The target is the beta subunit of a C-deglycosylation enzyme from Alphaproteobacteria.

Target sequence: MLGKQFIELDRDRDGVTDHVAIPVFNQFLHPNHPLGWIRKLDVAIDGKSVPPERMAFVVRDQWIAFEHLASITDIWWYMHEEARIVIKGPPIPAGEHQVTCTFAVSLHVHTPNIDRDDCWPSLEQTITATLIAGTL

Starting minibinder: SPHYTKKQLEILKELDKVYDQGYALIDAYQSIIDKKGKPSDEEKQAFKNRYKELLEEKNALLELLNQ

Co-folded model of the target and the binder:
């Protein structure tokens, strides 16, 4: 579900890395969903939580700040499709890092009905992987 | 490459069965909601347990596929 390597990004094209990305693949059992069905997405690197305000979810060139994910009903994440969790900040030190992602995705197969959300359990998936920062 | 080995094709068929069971599980649970309005705590826990079992099988098959 997670890629093997951080991606360094230079979004302002000044020659200095200003973001890092974690590749993530949609391997949920209920796969195709709008981004707003992602009820929780927590990221920790080496046991340290990444603040949501530093993060964006990116799929097919659509950049969604984490605080806006819940409002997205028309941008879909498809089965096996790569997305990126993009983190604003300096590059991560070279070497191996433990990344833990906790997802909670709605299991409702239709557009979420707020009156019925209390019937569907929130199922959290925690994925831990080692990602490489820098050149191997 | 779009070409899959015979072993990979077998894994893909098993993966399709797991996804089908996932959809069937979700449909059955939705039917409980539609009929009763709210599932019992026991029904909710049984759904969570079965969903987790299917998710683990899916992840195992995906690991084999990506070797």
């Amino acid at each position: 579900m997670l890629g093997k390597q951080f991606i360094e990004l230079d979004r302002d094209r000044d020659g200095v890395t200003d973001h890092v990305a974690i590749p993530v693949f949609n391997q949920f059992l209920h796969p195709n969903h709008p981004l707003g069905w992602i009820r929780k997405l927590d990221v920790a690197i080496d046991g340290k939580s990444v603040p949501p305000e530093r993060m964006a979810f990116v799929v097919r060139d659509q950049w969604i700040a984490f605080e806006h994910l819940a409002s997205i009903t028309d941008i879909w994440w498809y089965m096996h499709e790569e997305a990126r969790i993009v983190i604003k900040g300096p590059p991560i030190p070279a070497g191996e890092h433990q990344v833990t992602c906790t997802f909670a995705v709605s299991l409702h197969v239709h557009t979420p009905n707020i009156d019925r959300d209390d019937c569907w359990p929130s199922l959290e998936q925690t994925i831990t992987a080692t990602l490489i920062a820098g050149t191997l | 490459s779009p070409h899959y080995t015979k072993k990979q094709l077998e894994i893909l068929k098993e993966l399709d069965k797991v996804y089908d069971q996932g959809y069937a599980l979700i449909d059955a649970y939705q039917s409980i909601i539609d009929k009763k309005g709210k599932p019992s705590d026991e029904e909710k826990q049984a759904f969570k347990n079965r969903y987790k079992e299917l998710l683990e099988e899916k992840n195992a098959l995906l690991e084999l596929l990506n070797q």

All structures and binding outcomes here come from computed models of the complex, not from measurements.

Problem. In the starting binder, the first parent sequence, Q30 touches target W120, and I33 touches target R116, C119 and W120. What is Q30I+I33L, in helix 1, likely to do to binding?

Solution. Likely nothing, so the parent sequence stays. I30 meets target H110 instead, while L33 still covers target C119 and W120, which may be enough.

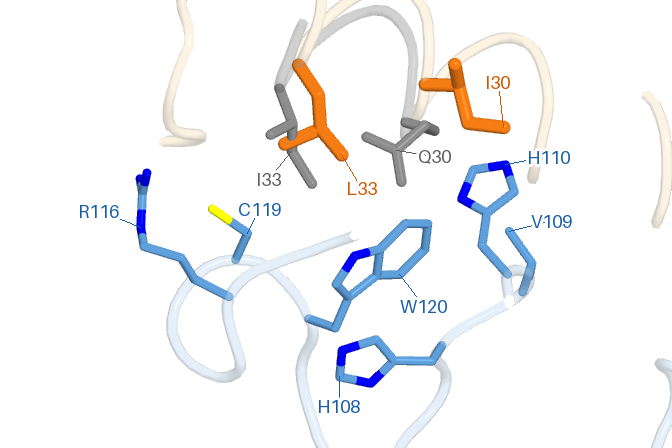
Q30I+I33L near target H110, C119 and W120, with old side chains gray, new ones orange and target residues blue. In every panel, a dashed line is a polar contact in that particular model; the description keeps to bonds found in a majority of the models.

Problem. In helix 2, binder K44 hydrogen-bonds to the target's D118 backbone, and Y51 lies against target L29, L107 and L123. Q30 and I33 share target W120. Would I regret ordering Q30V+I33K+K44L+Y51H?

Solution. Probably; predicted binding gets worse. The variant finds no reliable placement, so contacts cannot explain the loss, though leucine cannot make lysine's side-chain hydrogen bond.

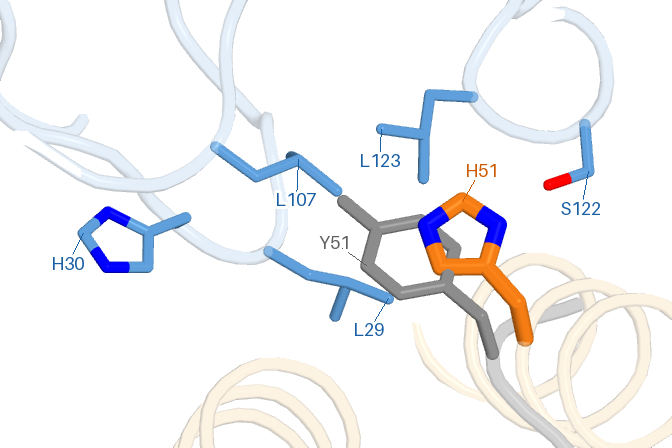
Y51H beside target L29, L107 and L123.

Problem. Binder loop residue K38 touches target C119, while P2, K7 and L64 make no lasting target contact. Is P2R+K7R+K38S+L64E predicted to bind more weakly than the parent sequence, or more strongly?

Solution. Probably neither, and the parent sequence stays. S38 only grazes target R116 and C119, and the others remain outside the interface, suggesting that this lysine contributes little.

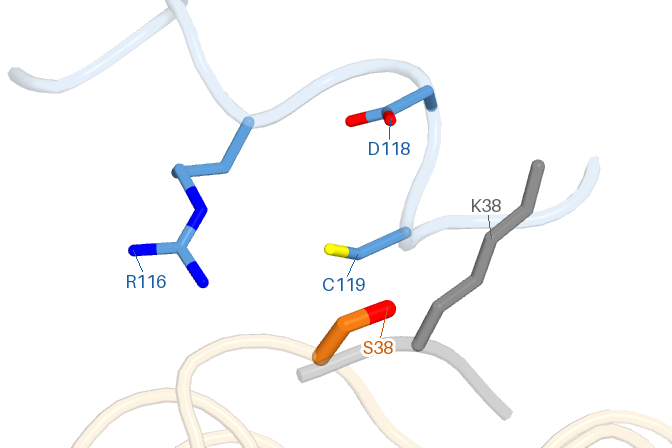
K38S near target R116, D118 and C119.

Problem. Binder G22 in helix 1 brushes target L29, and L54 in helix 2 rests on it. Is G22Y+L54F expected to be worse at binding than the parent sequence?

Solution. Yes, it is predicted to be worse. Its placement is uncertain, but the added rings may crowd target L29.

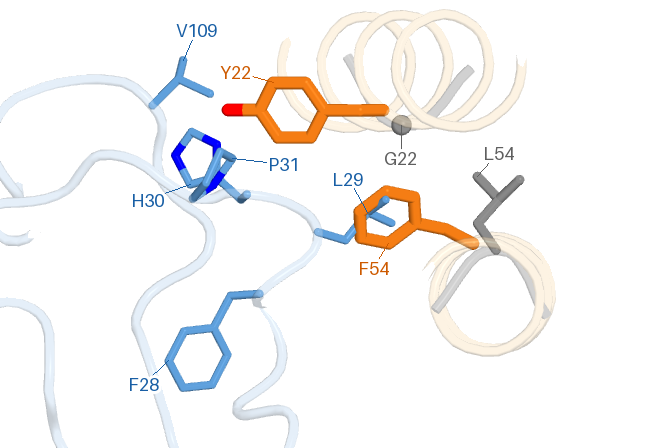
G22Y+L54F overlaid on the parent's pose, near target F28, L29 and H30.

Problem. Binder F47 contacts target L107, W120 and P121, and I33 also meets W120. Binder Y23 skims target H30 and P31, and D34 skims target R116. What is Y23M+I33Y+D34Q+F47M likely to do to binding?

Solution. Likely diminish it. No dependable complex emerges. Removing the F47 ring from a hydrophobic patch is one possible cause among several.

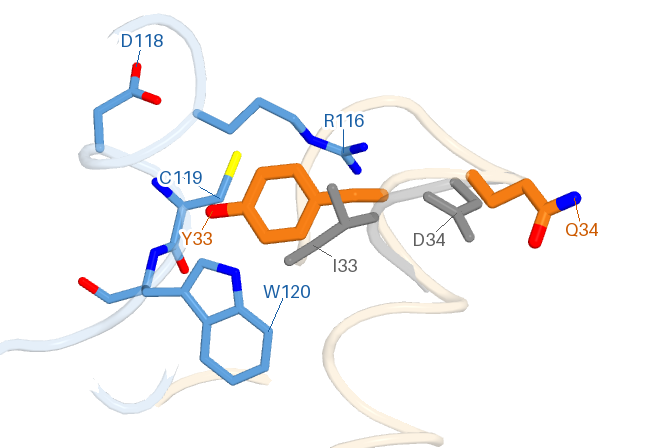
I33Y+D34Q overlaid on the parent's pose, near target R116, C119 and W120.

Problem. Binder I26, in helix 1, touches target H30, V109 and W120. K38 meets target C119, L62 meets target Q27, and L9 has no steady partner. Would I regret ordering L9Q+I26K+K38H+L62K?

Solution. No, predicted binding improves, and this becomes the parent sequence. K26 lies against target H30, W37, L107 and W120. H38 hydrogen-bonds to target D118 and K62 to target H80, while Q9 stays unengaged. Lysine's longer reach and the new polar contacts may all help.

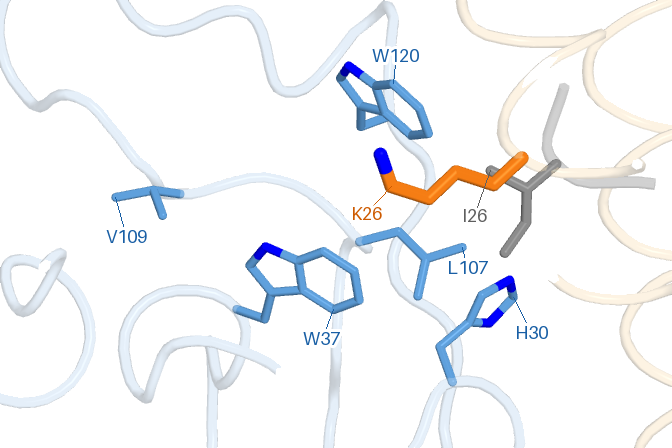
I26K among target H30, W37, L107 and W120.

Problem. Binder Y51 now touches target L29, H30, L107 and L123, and L55, a turn along helix 2, touches target Q125. Is Y51M+L55D expected to bind more weakly than the parent sequence, or more strongly?

Solution. More strongly, by prediction, and both replacements carry forward. M51 keeps target L29 and L107, and D55 hydrogen-bonds to target Q125. Binder K26 trades target W37 and W120 for hydrogen bonds to target H30 and the H108 backbone. Removing the bulky ring may let the helices settle differently.

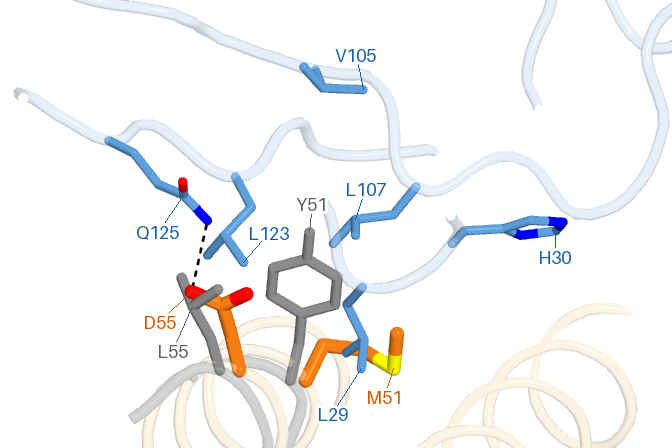
Y51M+L55D beside target L29, L107, L123 and Q125.

Problem. Binder H38 hydrogen-bonds to target D118, and F47, in helix 2, sits against target L107, W120 and P121. Is H38Y+F47D, as modelled, a poorer binder than the parent sequence?

Solution. Yes, it is predicted to be far worse, with no trustworthy placement. Burying a charged aspartate against hydrophobic side chains is probably costly, although H38Y may contribute.

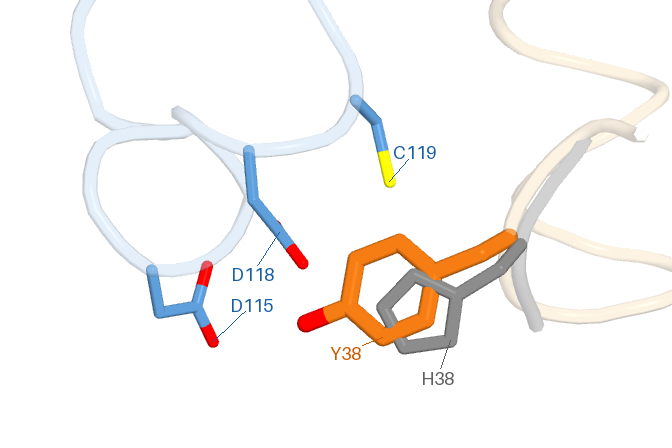
H38Y overlaid on the parent's pose, near target D115, D118 and C119.

Problem. Binder M51 touches target L29 and L107, and its neighbor K52 touches target L123. What is M51N+K52Q likely to do to binding?

Solution. Likely enhance it greatly, making this the parent sequence. N51 hydrogen-bonds to target H30 and touches target L123, while Q52 has no steady contact. Binder K26 gives up its bond to target H30 and returns to target W37 and W120. The small amide may satisfy the histidine, freeing lysine to lie along the tryptophans.

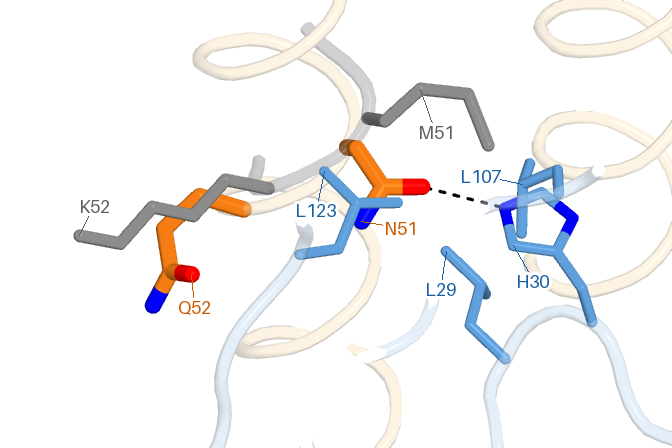
M51N+K52Q near target L29, H30 and L123.

Problem. Binder K26 contacts target W37, L107 and W120, Q30 contacts target W120, and H38 now touches target D117 and C119. Binder K58 hydrogen-bonds to the target's Q27 backbone. Would I regret ordering K26E+Q30E+H38K+K58H?

Solution. Probably; modelled binding gets much worse. E26 keeps only target L107, K38 keeps only target C119, and H58 touches target F28 and L29 without the backbone bond. Tryptophan faces generally favor cations over carboxylates, which may explain part of the loss.

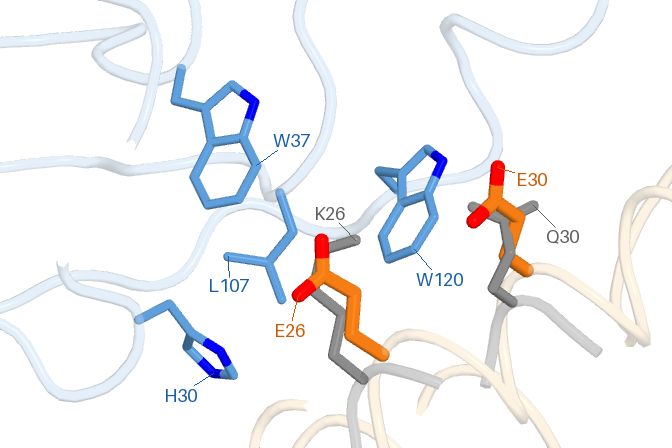
K26E+Q30E near target W37, L107 and W120.

Problem. Binder N51 hydrogen-bonds to target H30, and D55 now only brushes target L29 and Q125. H38 meets target D117 and C119, and K62 meets target Q27. Is H38K+N51Y+D55L+K62L predicted to bind more weakly than the parent sequence, or more strongly?

Solution. Much more weakly, as modelled. Y51 touches target L29, H30, L107 and L123 but lacks the hydrogen bond, and K38 loses target D117. Broader packing apparently cannot replace well-placed polar groups here.

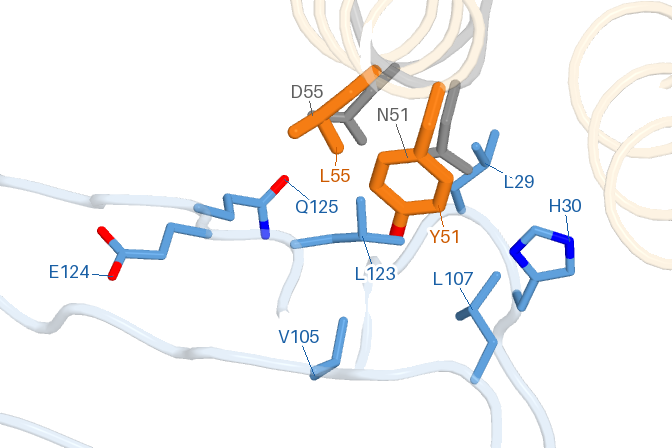
N51Y+D55L beside target H30, L123 and Q125.

Problem. Binder Y29, in helix 1, hydrogen-bonds to the target's C119 backbone and touches target W120 and P121. Binder loop residue P39 also rests on C119. Is Y29L+P39L expected to be worse at binding than the parent sequence?

Solution. Yes, far worse by prediction, and no clear binding arrangement appears. Leucine lacks tyrosine's hydroxyl, and losing proline may loosen the loop; either could be responsible.

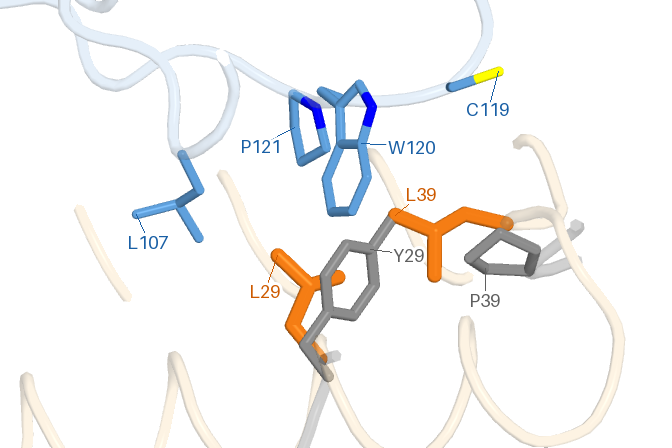
Y29L+P39L near target C119, W120 and P121.

Problem. Binder K26 lies against target W37, L107 and W120, while K58, in helix 2, touches target L29 and bonds to the target's Q27 backbone. What is K26I+K58R likely to do to binding?

Solution. Likely diminish it sharply. The model cannot place this variant reliably. Isoleucine may be too short, and arginine's broad tip may fit poorly despite keeping the charge.

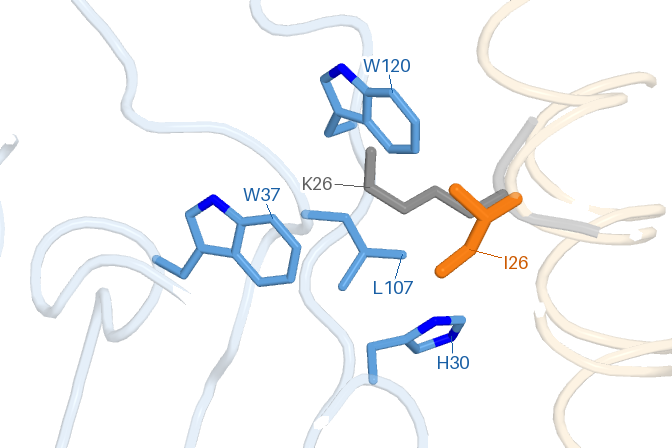
K26I overlaid on the parent's pose, near target W37, L107 and W120.

Problem. Binder K48, in helix 2, touches target P121, and K58 engages target Q27 and L29. Is K48W+K58W something I would regret ordering?

Solution. Probably; expected binding falls steeply. No settled complex is available to inspect, but the large rings may clash or sacrifice the bond to target Q27.

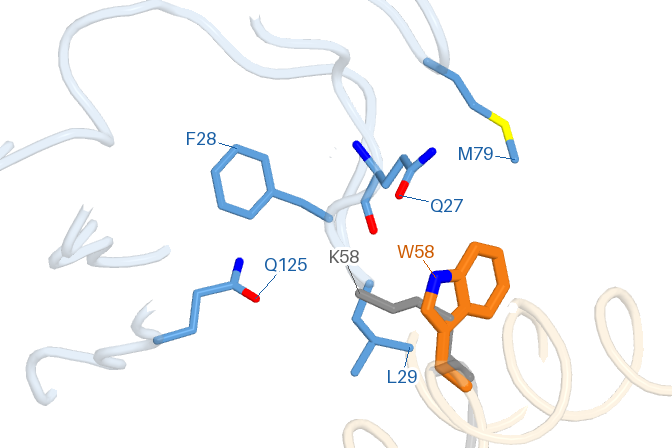
K58W overlaid on the parent's pose, near target Q27, F28 and L29.

Problem. Binder Y19 touches target L29 and M79, and F47 touches target L107, W120, P121 and L123. H38 meets target D117 and C119, and D55 grazes target L29 and Q125. Is Y19N+H38S+F47Y+D55L expected to bind more weakly than the parent sequence, or more strongly?

Solution. Far more weakly, by prediction, with its placement unresolved. Shrinking Y19 or adding a hydroxyl to F47 could disturb hydrophobic packing, but the replacements cannot be judged separately.

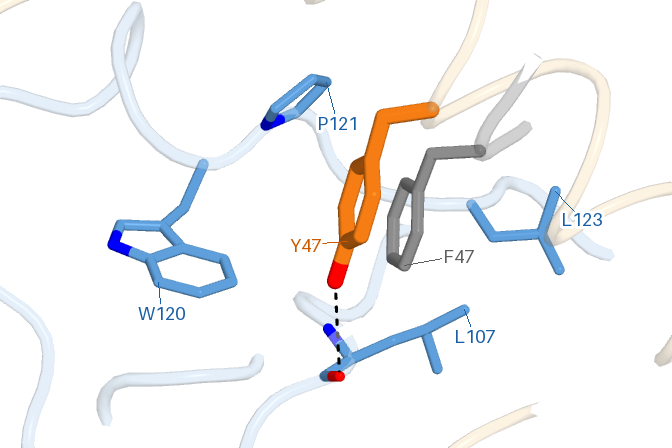
F47Y among target L107, W120, P121 and L123.

Problem. Binder K26 contacts target W37, L107 and W120, and K62, late in helix 2, contacts target Q27. Is K26I+K62L predicted to be worse at binding than the parent sequence?

Solution. Yes, computed binding is worse. I26 touches target H30, L107 and W120 but misses W37, while L62 still meets target Q27. Lost reach or lost charge may be the cause. The steeper fall with K26I+K58R hints that K58R is less tolerated than K62L.

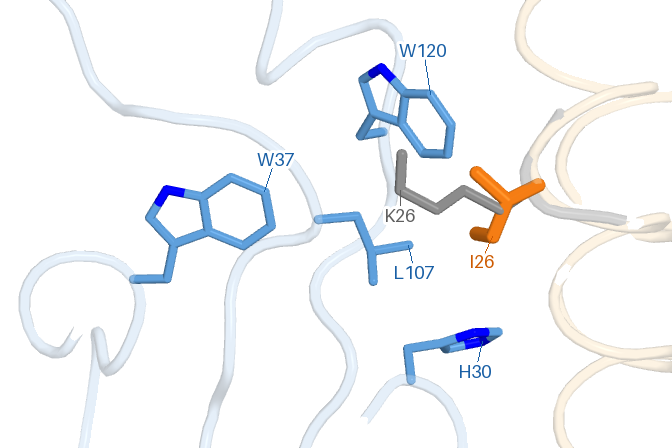
K26I beside target H30, W37, L107 and W120.

The best design overall is the M51N+K52Q variant, which carries L9Q+I26K+K38H+Y51N+K52Q+L55D+L62K relative to the start and is predicted to bind far better than it, with a confidently modelled interface.

Final sequence: SPHYTKKQQEILKELDKVYDQGYALKDAYQSIIDKKGHPSDEEKQAFKNRNQELDEEKNALKELLNQ

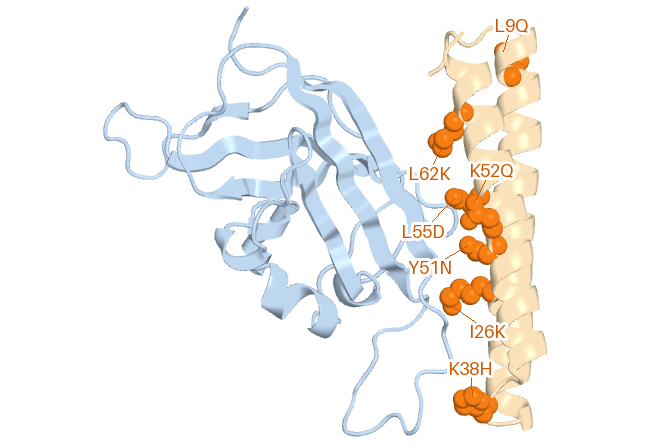
The final complex, with the target pale blue, the binder pale orange and side chains that differ from the start as orange spheres.

The predictions favor a binder that combines aromatic packing with well-placed polar groups. Binder F47 covers the hydrophobic patch of target L107, W120, P121 and L123, and Y29 bonds to the target's C119 backbone, with binder I33, H38 and P39 alongside. Binder Y19 and L54 cover target L29. The favored polar residues are a long, positive lysine at 26 against the target's tryptophans, a compact asparagine at 51 bonding to target H30, and a lysine at 58 reaching the target's Q27 backbone. Binder D55 and K62 accompany gains, while positions 30 and 33 tolerate isoleucine and leucine, respectively.

The predictions disfavor variants with acidic residues at 26 or 47, rings at 51 or 58, added bulk at 22 and 54, or leucines at 29 and 39. Because every variant combines replacements, each preference for a single position remains an inference.